Client: The target is the cell envelope integrity protein TolA from Gammaproteobacteria, possibly a single domain of it: MEAERAAEQAGQRRPESVSSSASGADINNYVNTIRATIQRRLDASKYAGQRCSLTLHLSRDGTVQAVDHLTGDDNLCNDALAAIYEIDKFPSPPSDGVYAVFKDATLSLRL

The starting nanobody, numbered sequentially along its chain, is: DVQLVESGGGLVQPGGSLRLSCAASGFSFSSYNMGWFRQAPGKEREFIGSIEADGGFIFYAVSEKGRFTISRDNSKNTLYLQMNSLRPEDTAVYYCAAGRYGNGDYFEYWGQGTLVTVSS

The two are predicted to dock like this:
Amino acid sequence: MEAERAAEQAGQRRPESVSSSASGADINNYVNTIRATIQRRLDASKYAGQRCSLTLHLSRDGTVQAVDHLTGDDNLCNDALAAIYEIDKFPSPPSDGVYAVFKDATLSLRL
Amino acid sequence: DVQLVESGGGLVQPGGSLRLSCAASGFSFSSYNMGWFRQAPGKEREFIGSIEADGGFIFYAVSEKGRFTISRDNSKNTLYLQMNSLRPEDTAVYYCAAGRYGNGDYFEYWGQGTLVTVSS
């Protein structure tokens, strides 16, 4: 009963009605920006079936500060690392809330 | 009719694991990016991560630190969230959401949520 009521109250605060620091649209837009920027520098056909996971560290203006915790297939991971450092600066996060989500974000590539 | 239905929530002890599912119907699932969000009582909605329509790109918000894994099975129209090493602060209603490429990048469909409670 009480767990069901708590779930209903949380559901009544549906994401489409309230967002204070980062909307779902802003988050999805920035994810797509990061993805597209990286993918323009990778030939996906070279990595069929390969995976790479890494952590991307960004400054508030979108500058790449570091990439670490790379795990996966060496070919894809090495090329993804090189691509990210060639980018050097992603488009700036549109708000402080979006930056807080993505400043130390983990990306997983499965090509 | 578009439906996103989350399941797999429940009560779990700290350090435990849960696997959430999001069953989708009424739209072309394989054409949509999917995301997981959560909202704790009295807190703002928090983005967990997202997965591209074909599964080729998965993104995780910083707060997850490798404890969560997002996957999808386009043949079953189902999105998954594997949650490991659960902590009391993971207590929330978990929502899946769907958004299309090239449509303003909005999450246009949302589920009603499944409650996860992490407590002794």

Consultant: Every structure and outcome here comes from computed predictions, not from measurement.

Client: How does I58Q+Y101Q change affinity for the target?

Consultant: It is predicted to lower it. In the starting design, our baseline, binder Ile58 lies against target Ser108 and shares a backbone hydrogen bond with it, while binder Tyr101 rests on target Arg35. The mutant has no reliable pose, and the effects of its mutations cannot be separated.

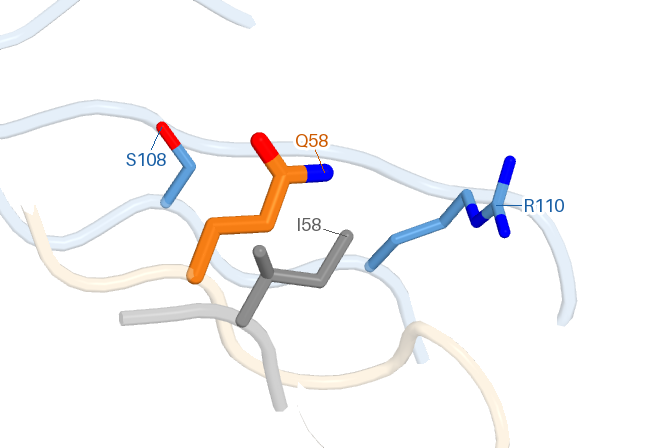
I58Q beside target Ser108 and Arg110, with the old side chain gray, the new one orange and target residues blue. Dashes in these pictures mark polar contacts in a single prediction; the text counts only contacts that most of the models share.

Client: Explain what F107Y does to binding.

Consultant: It leaves predicted binding about the same, so Phe107 stays. Either ring at this CDR3 position contacts target Gly24 and Asn28. Tyrosine adds a hydrogen bond to Asn28, but among other changes binder Glu44 loses target Ser20, so gains and losses may cancel.

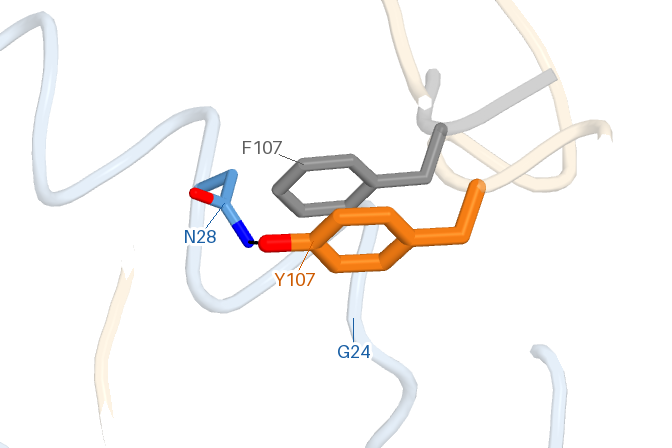
F107Y with target Gly24 and Asn28.

Client: Is binding preserved, improved or reduced following N33Q+F59S?

Consultant: Greatly reduced, in the prediction, with no dependable pose. Binder Asn33 in CDR1 only grazes target Asn28 and Asn32, whereas Phe59 in CDR2 sits among target Val31, Ile34, Phe102 and Leu107. Serine would probably leave that hydrophobic patch unfilled, though N33Q may contribute too.

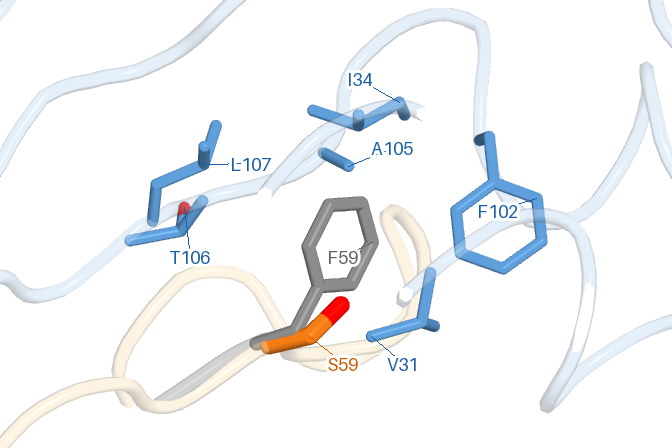
F59S, overlaid on the baseline pose, among target Val31, Ile34, Phe102 and Leu107.

Client: Were the binder to carry F57H, how would it fare against the baseline?

Consultant: Likely worse. Phe57 in the binder's CDR2 lies against target Arg35, Ile38 and Leu109. The mutant cannot be placed with confidence, but a smaller, more polar ring plausibly suits those aliphatic side chains and the arginine's stem less well.

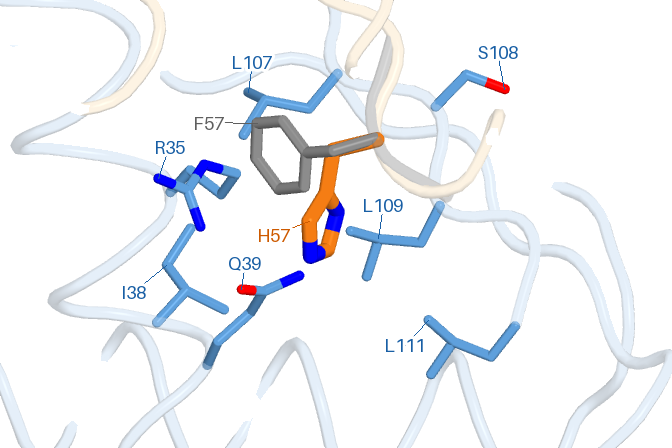
F57H, overlaid on the baseline pose, near target Arg35, Ile38 and Leu109.

Client: How does G55A+F59Y change affinity?

Consultant: It is expected to fall, and no trustworthy pose emerges. Binder Gly55 only brushes target Arg110. Tyrosine at binder position 59 would bring a hydroxyl into a hydrophobic patch, while alanine might restrict a CDR2 turn that needs glycine. Either could be responsible.

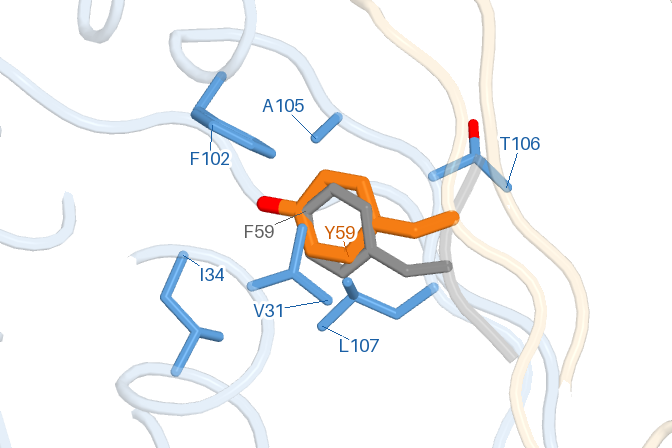
F59Y among target Val31, Ile34, Phe102 and Leu107.

Client: What does G56E do to binding?

Consultant: Modelled binding is essentially unchanged, so the baseline stands. This CDR2 position keeps its backbone hydrogen bond with target Arg110, and the new side chain reaches target Leu111. The pose shifts, bringing binder Tyr101 against target Asn32, without a net benefit.

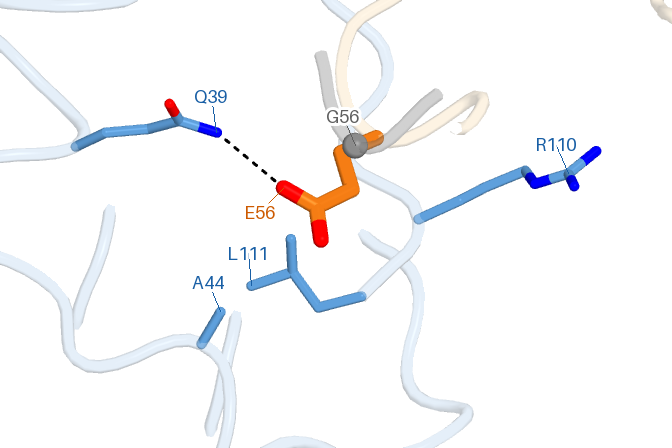
G56E near target Arg110 and Leu111.

Client: Following G56E+Y106T, is binding preserved, improved or reduced?

Consultant: Improved, by prediction, and this mutant becomes the baseline. Binder Glu56 again reaches target Leu111, and Thr106 in CDR3 touches target Ala25 as tyrosine does. Framework contacts with target Pro15 and Ser20 disappear. Since G56E alone is neutral, Y106T seems to make the difference, at least alongside Glu56. A small polar residue may suit this spot at the start of a target helix.

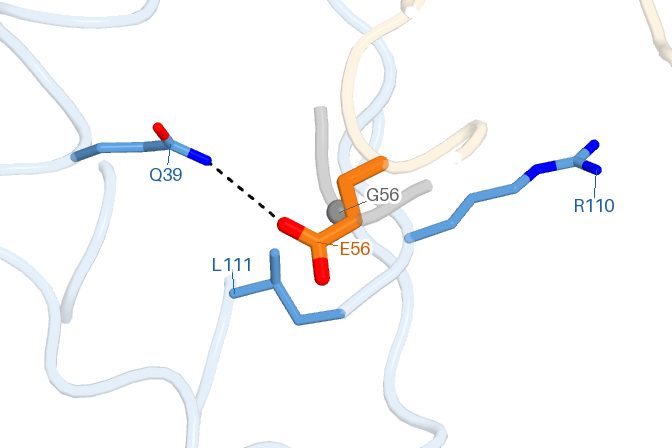
G56E with target Gln39, Arg110 and Leu111.

Client: How would a binder carrying G55Y+D105T fare against that baseline?

Consultant: Likely worse. Binder Tyr55 finds no stable contact, where glycine skims target Arg110. Binder Thr105 keeps the aspartate's hydrogen bond to target Asn28, which is made through the backbone. These contacts do not really explain the decline.

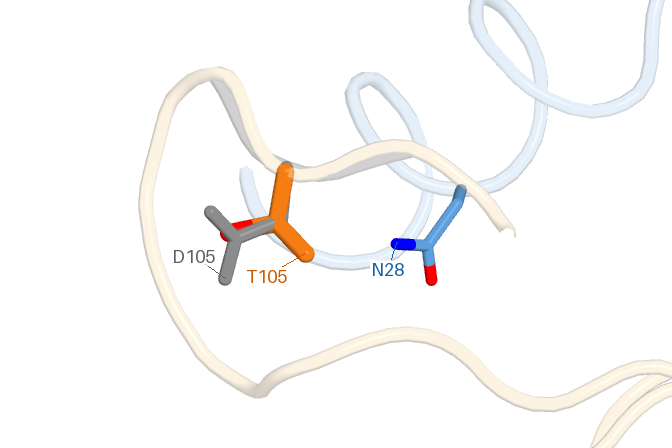
D105T beside target Asn28, with the earlier binder overlaid on the new pose.

Client: How does T106S+F107S change affinity?

Consultant: It is predicted to stay about level, and neither mutation is kept. Binder Ser106 hardly reaches target Ala25, and Ser107 gives up the ring's contact with target Asn28. The pose shifts, however: binder Phe37 and Glu108 meet target Gly24, and Glu108 hydrogen-bonds to the backbone of target Ala25, which may compensate.

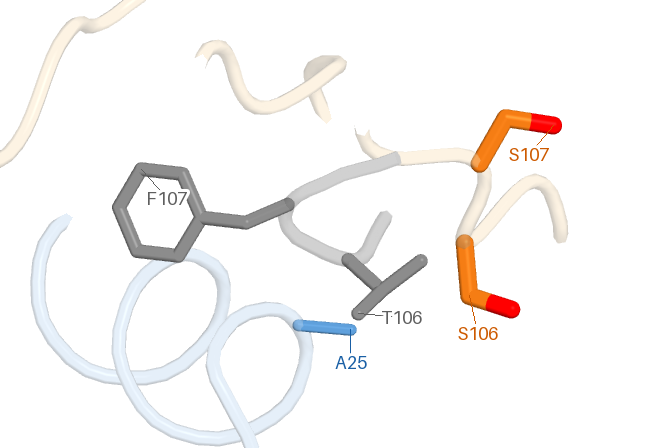
T106S+F107S near target Ala25, with the earlier binder overlaid on the new pose.

Client: Explain what T106L does to binding.

Consultant: It impairs predicted binding. Leucine touches target Ala25 just as threonine does, so the contacts alone give no reason. Together with the tyrosine result, it suggests that this binder position disfavors large, mostly nonpolar side chains.

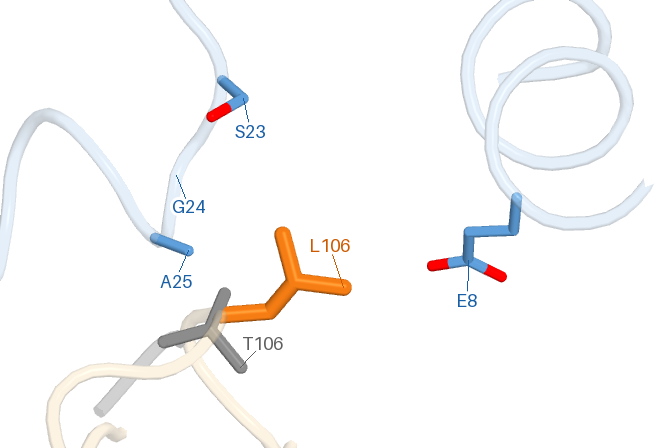
T106L near target Gly24 and Ala25, with the earlier binder overlaid on the new pose.

Client: Is binding preserved, improved or reduced with T106D?

Consultant: Improved, as computed, and Asp106 joins the baseline. It stays against target Ala25 and adds a hydrogen bond to that residue's backbone. The first turn of a helix has free backbone NH groups and a partial positive charge, so a short, negatively charged side chain is a plausible match.

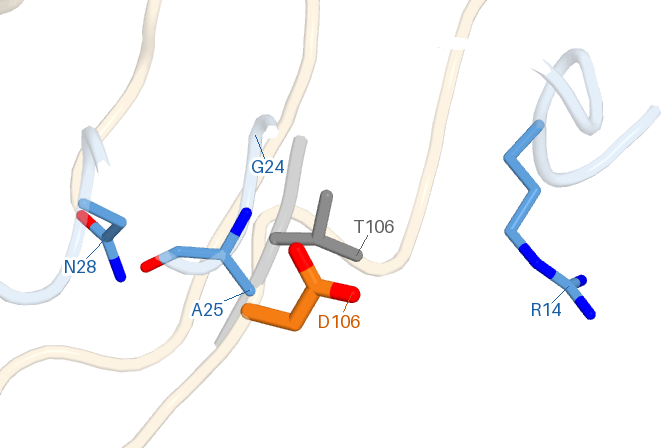
T106D with target Arg14, Gly24, Ala25 and Asn28.

Client: Were the binder to carry E52R, how would it compare?

Consultant: Likely far worse than the baseline. Glu52 in the binder's CDR2 lies against target Arg35 and forms a salt bridge with it. Arginine would put positive charges face to face, which probably explains why no convincing pose remains.

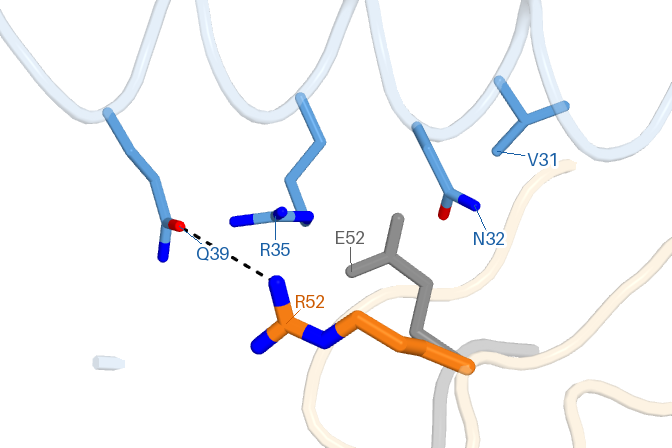
E52R near target Val31, Asn32, Arg35 and Gln39.

Client: How does N33Y+E56R change affinity?

Consultant: Little change is expected, and the baseline holds. Binder Tyr33 keeps a hydrogen bond to target Asn28 but loses the one to Asn32. Binder Arg56 retains the backbone bond with target Arg110 and lies along Arg110 and Leu111. Charge reversal may be tolerated here because the main interaction runs through the backbone.

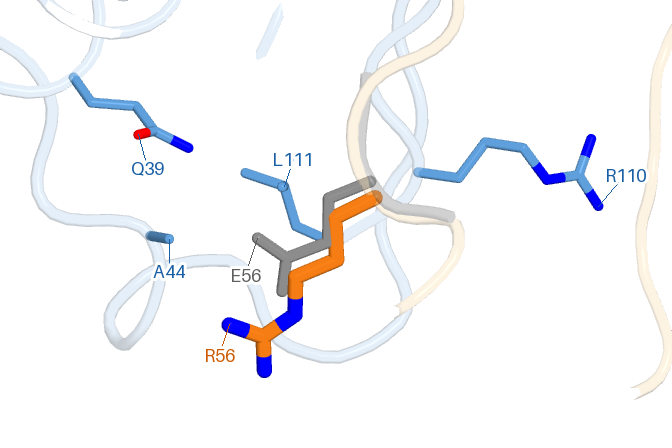
E56R near target Arg110 and Leu111.

Client: What does E56G+F107Y do to binding?

Consultant: It leaves computed binding much as it is, so neither mutation is adopted. Binder Gly56 loses target Leu111 yet keeps the backbone bond with Arg110, and binder Tyr107 covers target Gly24 and Asn28 as phenylalanine does. This agrees with the neutral single mutations at both positions.

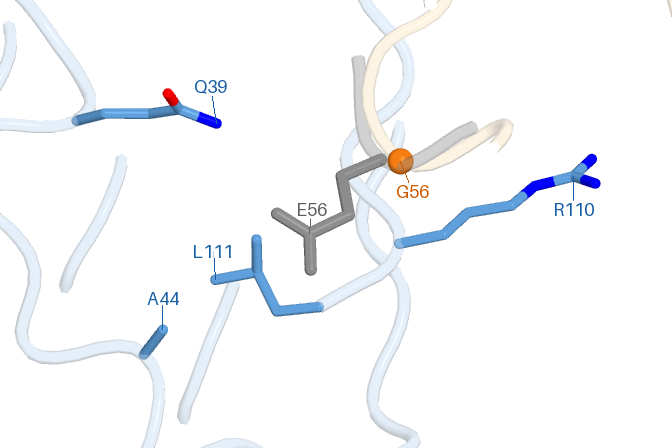
E56G near target Arg110 and Leu111.

Client: Is binding preserved, improved or reduced following F57R+Y101H?

Consultant: Sharply reduced, the prediction says, with no credible pose. In the baseline, binder Phe57 contacts target Arg35, Ile38, Gln39, Leu107 and Leu109, and binder Tyr101 also leans on Arg35. An arginine on that largely hydrophobic surface, next to a like charge, looks unfavorable, although Y101H may share the blame.

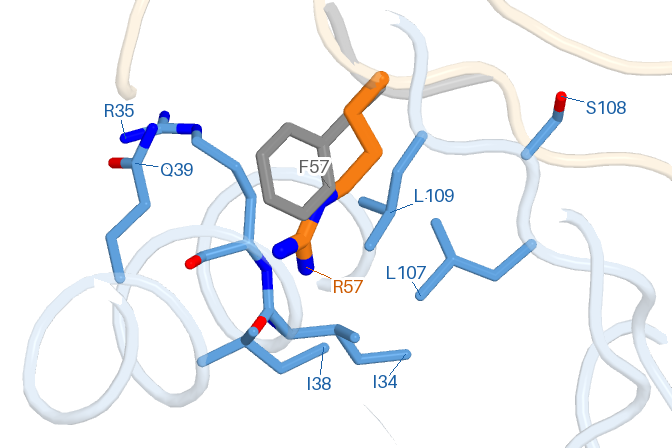
F57R, overlaid on the baseline pose, near target Arg35, Ile38, Leu107 and Leu109.

Client: With D54N+G99S, how would the binder fare relative to the baseline?

Consultant: Likely better, and both mutations carry forward. Binder Gly99 in CDR3 scarcely meets target Asn28, whereas serine hydrogen-bonds to it. Binder position 54 has no lasting contact either way. Elsewhere, binder Asn33 and Arg100 lose their hydrogen bonds to the target, while Glu56 settles against target Arg110 and Phe59 against target Ala105. Ser99 offers the more visible explanation, but no mutant isolates it.

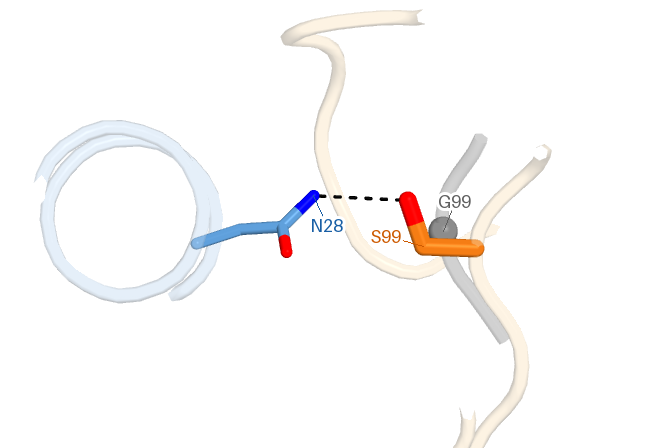
G99S beside target Asn28.

Client: How does F57Q+G104H change affinity?

Consultant: A large drop is predicted, and the mutant's placement is uncertain. Glutamine removes the binder's ring from target Arg35, Leu107 and Leu109. Binder Gly104 hydrogen-bonds through its backbone to target Asn29, and histidine might distort that stretch of CDR3. Both could matter.

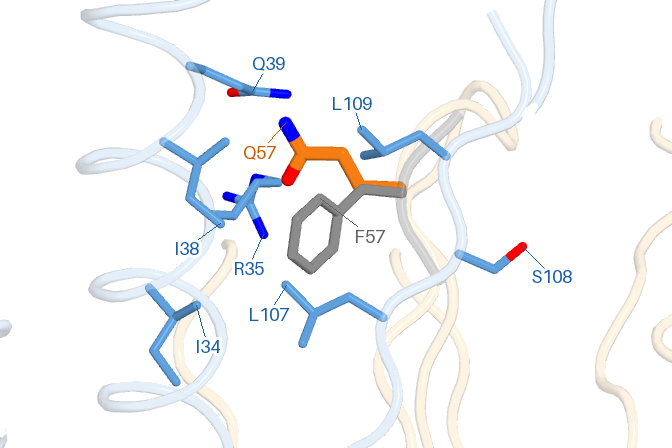
F57Q, overlaid on the baseline pose, near target Arg35, Leu107 and Leu109.

Client: Explain what F57K does to binding.

Consultant: It severely impairs modelled binding, leaving no reliable pose. Here the loss belongs to binder position 57 alone. Lysine lacks a flat hydrophobic face for target Leu107 and Leu109, and its charge probably repels target Arg35.

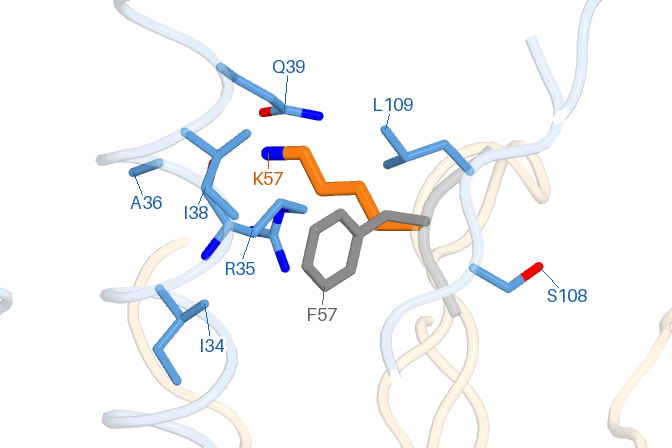
F57K, overlaid on the baseline pose, near target Arg35, Ile38 and Leu109.

Client: Is binding preserved, improved or reduced after D105E?

Consultant: Preserved, according to the prediction, so Asp105 remains. The binder's hydrogen bond to target Asn28 uses its backbone and survives the longer side chain. Other contacts trade off: binder Gly102 gains a backbone bond to target Asn32, for example, while binder Phe59 loses target Phe102 and Ala105.

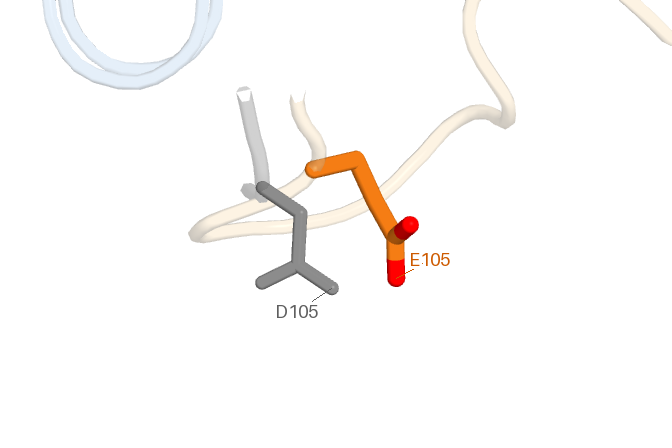
D105E, with no target residue near enough to be drawn.

Client: Which design is best overall?

Consultant: The one carrying D54N+G56E+G99S+Y106D relative to the start. It has a confidently modelled interface and is predicted to bind far better than the starting nanobody. Its sequence is: DVQLVESGGGLVQPGGSLRLSCAASGFSFSSYNMGWFRQAPGKEREFIGSIEANGEFIFYAVSEKGRFTISRDNSKNTLYLQMNSLRPEDTAVYYCAASRYGNGDDFEYWGQGTLVTVSS

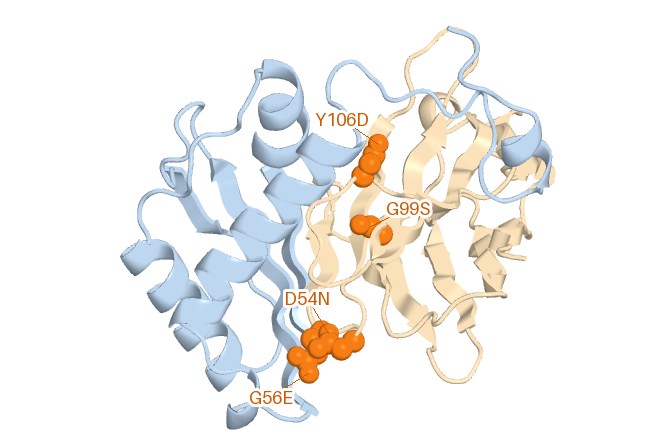
The whole final complex, with the target pale blue, the binder pale orange and side chains that differ from the start as orange spheres.

Client: What does this target want from a binder?

Consultant: The predictions favor backbone pairing of binder positions 56, 58 and 60 with the target strand at Arg110, Ser108 and Thr106. Beside it, they favor hydrophobic rings: binder Phe57 against target Arg35, Leu107 and Leu109, and binder Phe59 among target Val31, Ile34 and Phe102, though the evidence for Phe59 comes from paired mutations. Binder Glu52 supplies the negative partner for target Arg35.

In CDR3, they favor a short polar residue at 106, best of all aspartate, by the backbone of target Ala25. Serine at 99, facing target Asn28, is favored in combination with binder Asn54. Binder position 56 is permissive, 107 accepts phenylalanine or tyrosine, and 105 accepts either acidic residue.

They argue against positive charge at binder positions 52 and 57, polar replacements for Phe57, and leucine or tyrosine at 106. More tentatively, they discourage replacing Phe59, Gly55 or Tyr101, since every mutant that does so fares worse, but always alongside another mutation.